The target is an ACT domain-containing protein from Pseudonocardia sulfidoxydans.

Target sequence: MTALLSDRAAAPAVTYPSHRRVTAYVAGGLDGVLRVVTMLRGRRYKVRDLSVEVCDGVVESVVSCTVALTADEAALLVERLRRMPAVVSAEQV

Starting binder: SNNIPYLFLYESEEEYIEALEKKAERLRRRIRELEESGDGDPEFIARLKRALREAEEQLRELRQ

The predicted pose of the binder on its target:
Amino acid sequence: MTALLSDRAAAPAVTYPSHRRVTAYVAGGLDGVLRVVTMLRGRRYKVRDLSVEVCDGVVESVVSCTVALTADEAALLVERLRRMPAVVSAEQV
Amino acid sequence: SNNIPYLFLYESEEEYIEALEKKAERLRRRIRELEESGDGDPEFIARLKRALREAEEQLRELRQ
């Protein structure tokens, strides 16, 4: 009985890197954007296709990029973004 | 304690606190708007509420 459960209970987590798109909604205009980009560089993420729409005032800026990450690494990046004071919200797209 | 993530991105602890206060205010407003509309995704609202609680907790620790 339990041998069948081991075959079905847990597929290995996907551990292969793939290109994943993340987006952060950033307060504080260009200053906020710069803090996000500085974090990405400081933690040495391999960023591609970085796009930025800078907005001042009540509308958040949008920072999007593609990064080669495993599923666990992408989840960690999203959580890191969400914890930044400049980042109101972040999602993997 | 020394558990202030991303402080090196700011010129001072006061600037960091100000940024975190602004984030908390934006989160409170966003949550209120979604709840009043009735159209908000409950999982997204829960995620914003968790982010708000974490920001408020960190603010309490920093203001001690």

Every structure here, like every gain, loss or tie, is computed rather than measured.

## Variant 1: R26P

We begin in the binder's first helix, swapping R26 for proline. The arginine touches target A27, V58 and V88, hydrogen-bonds to the G57 and V58 backbone, and forms a salt bridge with E60.

The variant ranks worse than the starting design, which remains our reference. Proline keeps only the V88 contact and probably strains the helix. Binder R29 picks up target V58 and E60, apparently without making up the difference.

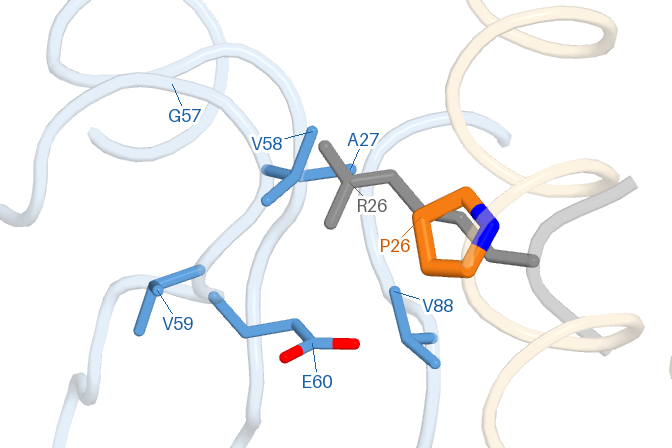
R26P near target A27, V58, E60 and V88, with the old side chain gray, the new one orange and target residues blue. Each close-up shows one of several predicted models, with close polar atoms joined by dashes; a bond that most other predictions lack is treated as absent in the text.

## Variant 2: Y10D

Aspartate replaces Y10, a binder loop residue resting against target R35 and P85.

This ranks worse, and the binder cannot be placed reliably. A small acid presumably cannot cover the surface that the ring does.

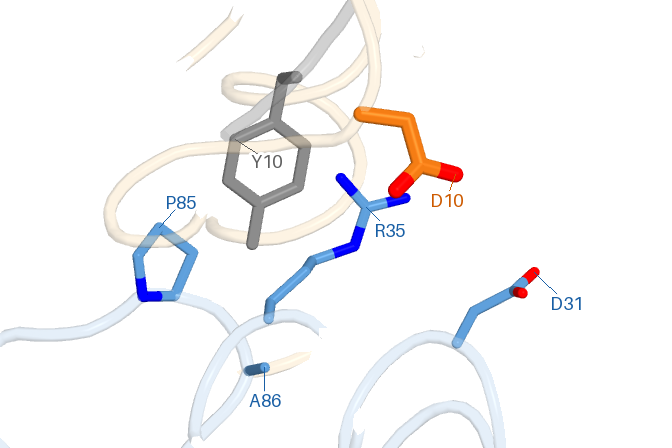
Y10D overlaid on the earlier pose, beside target R35 and P85.

## Variant 3: R47Q

In the binder's second helix, R47 becomes glutamine. The arginine pairs with target E91 but also lies against the positively charged R82.

The swap ranks better and gives us a new reference. Glutamine still touches R82 and now hydrogen-bonds to it. Relief from charge repulsion likely outweighs the lost salt bridge.

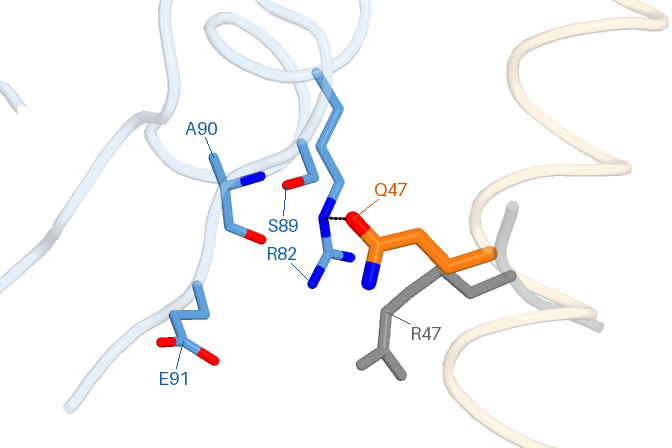
R47Q with target R82 and E91.

## Variant 4: R26G and R30E

Two first-helix arginines change together, to glycine and glutamate. Both form salt bridges with target E60, and R26 also contacts target A27, V58 and V88.

The pair ranks far worse, with no dependable placement. Glycine may loosen the helix and glutamate may repel E60, but we cannot separate their effects.

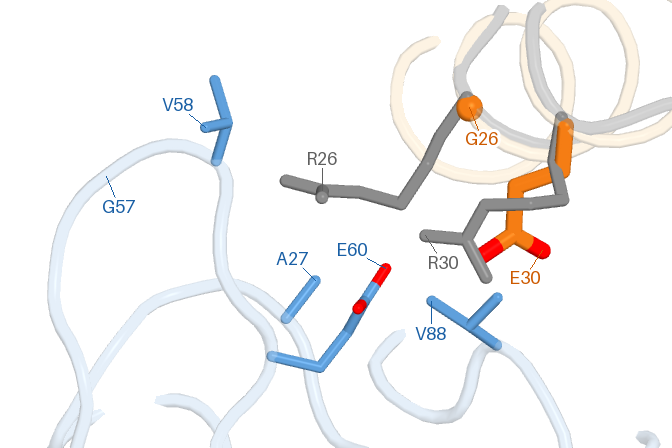
R26G and R30E overlaid on the earlier pose, near target A27, V58, E60 and V88.

## Variant 5: L27E

Next, glutamate replaces the binder's L27, a first-helix residue that only grazes target V88.

The result ranks worse. Glutamate finds no lasting partner, and neighboring R26 loses its bonds to target V58 and E60. A negative charge here may draw that arginine away.

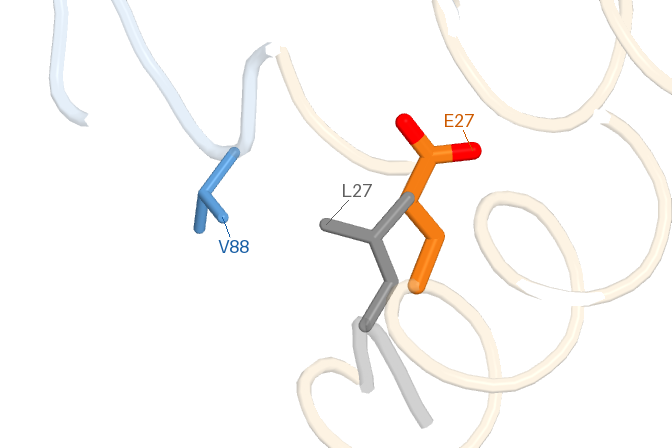
L27E beside target V88.

## Variant 6: R26E

Now we reverse the charge of binder R26, which touches target A27 and V88 and bonds to E60 and the V58 backbone.

Glutamate ranks worse than the reference. It still meets V88, but loses the other links and sits near E60, where repulsion is likely.

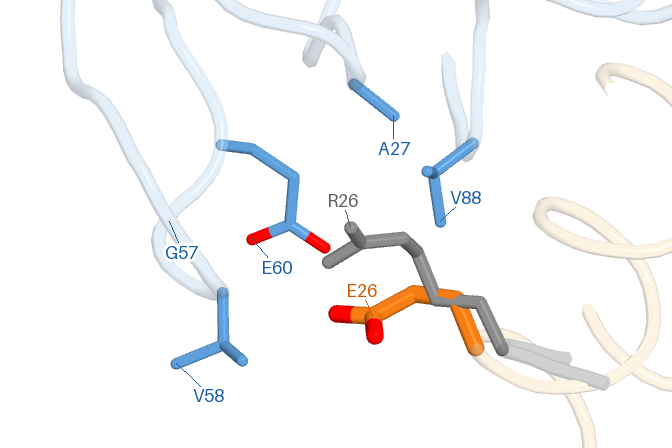
R26E among target A27, V58, E60 and V88.

## Variant 7: L20H

Histidine takes the place of L20, which leans from the binder's first helix onto target P85.

This variant ranks far worse, and its position on the target is uncertain. The nonpolar proline ring probably suits leucine better than a rigid, polar histidine.

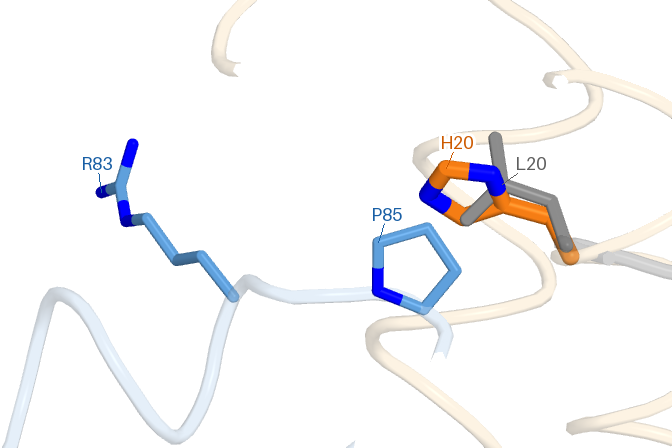
L20H near target R83 and P85.

## Variant 8: K23R

One turn along, binder K23 becomes arginine. The lysine lies against target P85 and hydrogen-bonds to the backbone of R82, M84 and V87.

Although the charge is preserved, the design ranks far worse, and no trustworthy complex emerges. Lysine's compact tip may fit a cluster of backbone oxygens that cannot accommodate arginine's broad, flat end.

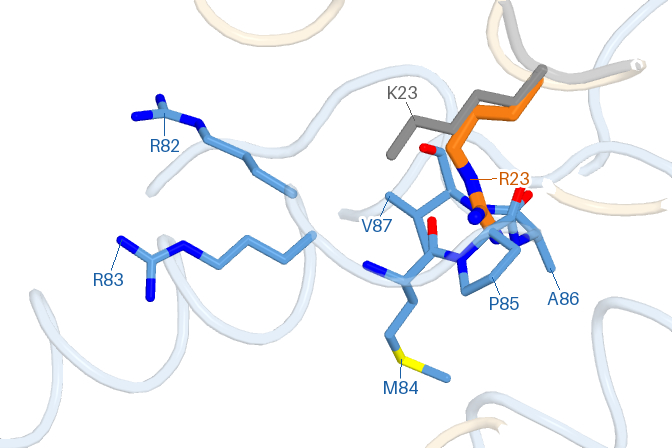
K23R overlaid on the earlier pose, with target R82, M84, P85 and V87.

## Variant 9: R26Y

Tyrosine replaces binder R26, whose target partners are A27, V88, E60 and the V58 backbone.

The two designs rank about level, so the reference keeps arginine. Tyrosine lies against A27, E60 and V88 and hydrogen-bonds to E60, suggesting that reach and a donor group can substitute for charge. Elsewhere, binder F8, A19 and L27 gain contacts while Q47 loses target R82, so the tie may also reflect a trade.

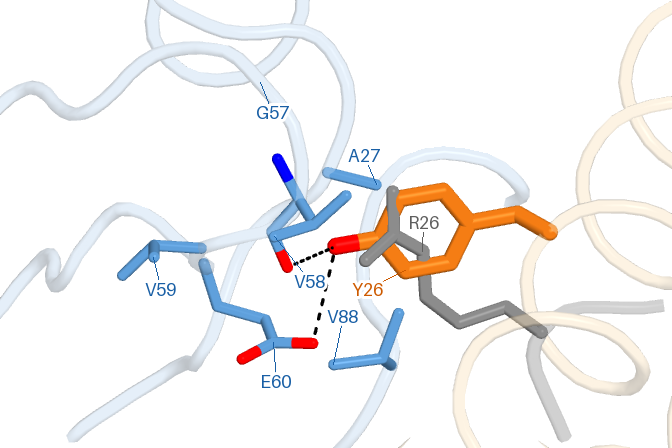
R26Y with target A27, E60 and V88.

## Variant 10: Y6E and L9G

In the binder's loop, Y6 becomes glutamate and L9 glycine. Y6 nestles among target M39, R83, M84 and P85 and hydrogen-bonds to the R80 backbone. L9 touches target R35 and T38, and its backbone bonds to R35.

Together, the swaps rank far worse. Glutamate forms a salt bridge with target R43, while glycine merely brushes R35. Lost nonpolar packing is the likely cause, though neither swap is tested alone.

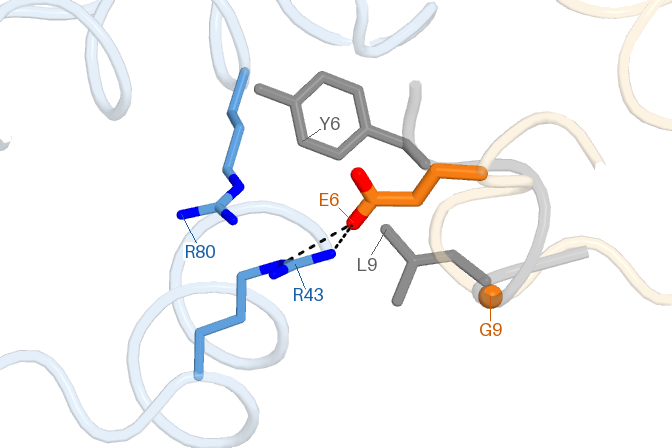
Y6E and L9G near target R43 and R80, with the old binder overlaid on the new pose.

## Variant 11: Q58M

Methionine replaces Q58, a residue of the binder's second helix with no consistent target contact.

This ranks better and becomes the reference, with R47Q retained. Methionine has no stable target partner either. Binder K23 and R26 gain contacts, while R30 loses its bridge to target E60. These distant shifts do not clearly explain the improvement.

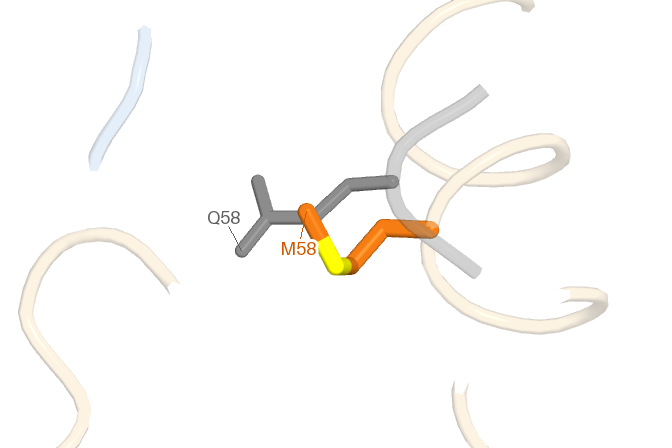
Q58M, with no target residue close enough to draw.

## Variant 12: P5E and K23I

The binder's loop residue P5, which skims target R83, becomes glutamate. Meanwhile, isoleucine replaces K23, the hydrogen-bond donor to the target backbone at R82, M84 and V87.

The combination ranks far worse and has no reliable placement. Isoleucine cannot make those bonds, which fits the sensitivity seen with K23R, though P5E may contribute.

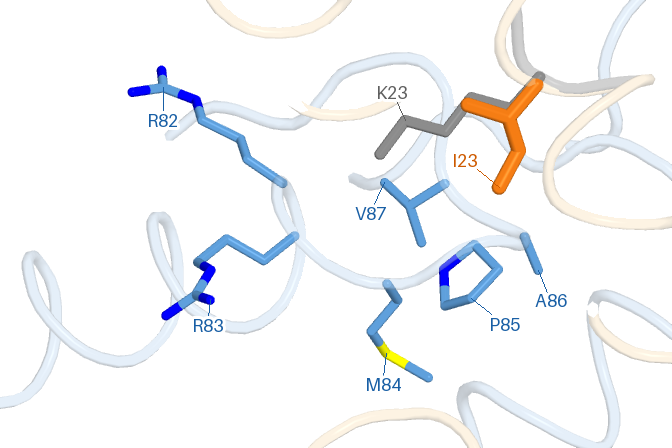
K23I overlaid on the earlier pose, near target R82, M84, P85 and V87.

## Variant 13: L20F and Q47M

Binder L20, against target P85, becomes phenylalanine. Binder Q47, which touches and hydrogen-bonds to target R82, becomes methionine.

We get a far worse ranking and an uncertain pose. Phenylalanine may be too bulky, and methionine lacks glutamine's amide; either or both could be responsible.

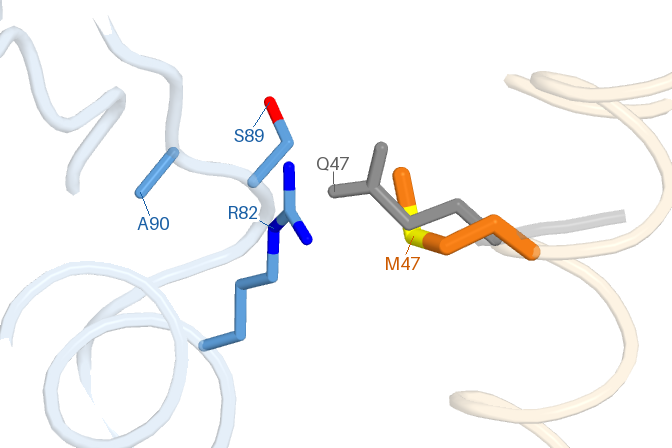
Q47M overlaid on the earlier pose, beside target R82, S89 and A90.

## Variant 14: R26K and A51D

Lysine replaces binder R26, currently contacting target A27, G57, V58, E60 and V88. Aspartate replaces A51, a second-helix residue without a regular target partner.

The variant ranks better, and both swaps join the reference. Lysine keeps A27, V88, the V58 backbone bond and the E60 salt bridge. Aspartate now touches target R82, where its opposite charge plausibly helps. Neither swap can take the credit alone.

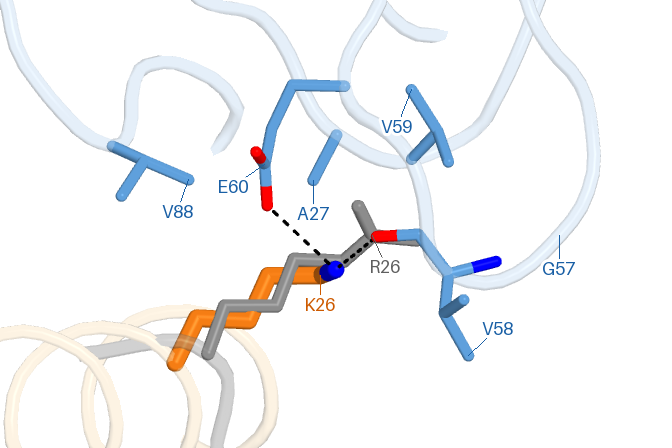
R26K with target A27, V58, E60 and V88.

## Variant 15: L7E

Back in the binder's loop, glutamate replaces L7, which makes no persistent contact with the target.

It ranks far worse. Glutamate touches target M39 and forms a salt bridge with R43, but binder Y6 loses target R80, R83 and P85. The new pairing seems to pull the loop out of a more valuable arrangement.

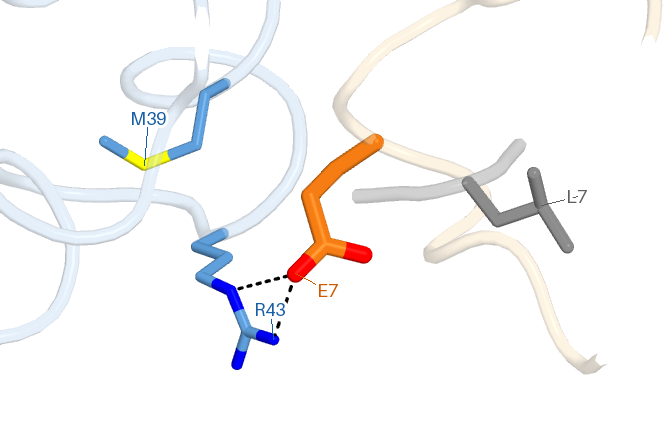
L7E near target M39 and R43, with the old binder overlaid on the new pose.

## Variant 16: K26N

Asparagine replaces binder K26, which meets target A27 and V88 and bonds to V58 and E60.

Against the reference, this ranks far worse. Asparagine, probably too short, touches only V88. Binder R29 again takes over target V58 and E60, while binder Q47 loses its hydrogen bond to target R82 and D51 loses its contact there.

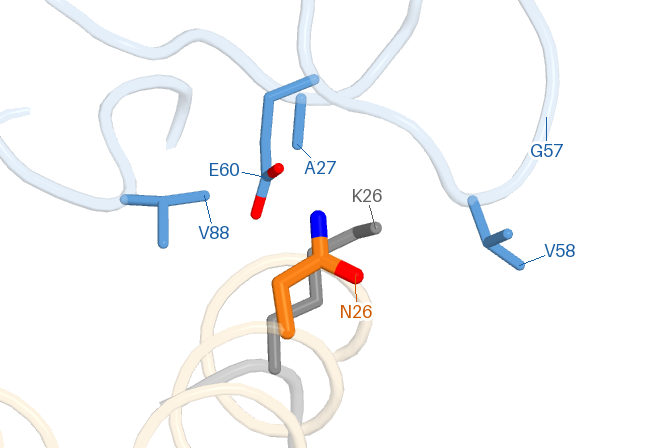
K26N among target A27, V58, E60 and V88.

## What the predictions favor

The best design is variant 14, carrying R26K, R47Q, A51D and Q58M. It ranks far better than the start, and its interface is predicted with confidence.

Final binder: SNNIPYLFLYESEEEYIEALEKKAEKLRRRIRELEESGDGDPEFIAQLKRDLREAEEMLRELRQ

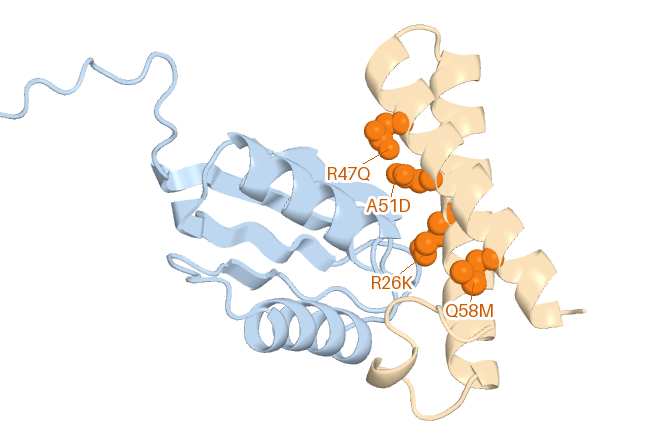
The final complex, with the target pale blue, the binder pale orange and side chains that differ from the start as orange spheres.

The predictions favor a binder that surrounds target P85 with aromatic and nonpolar side chains: Y6, Y10, Y16 and L20. Beside them, binder position 23 calls for lysine, bonding to the target backbone. Binder L9 and E15 engage target R35, and L27 offers a nonpolar surface to target V88.

At binder position 26, they favor a long side chain that reaches target A27 and bonds to E60, as lysine, arginine and tyrosine do. Facing target R82, they prefer neutral, polar Q47 to arginine, possibly helped by D51. Binder M58 helps for reasons that remain unclear.

They argue against short side chains at binder position 26, acids at 10, 26 or 27, and probably rings at 20. They also disfavor loop acids that gain a salt bridge to target R43 at the expense of the packing around binder Y6.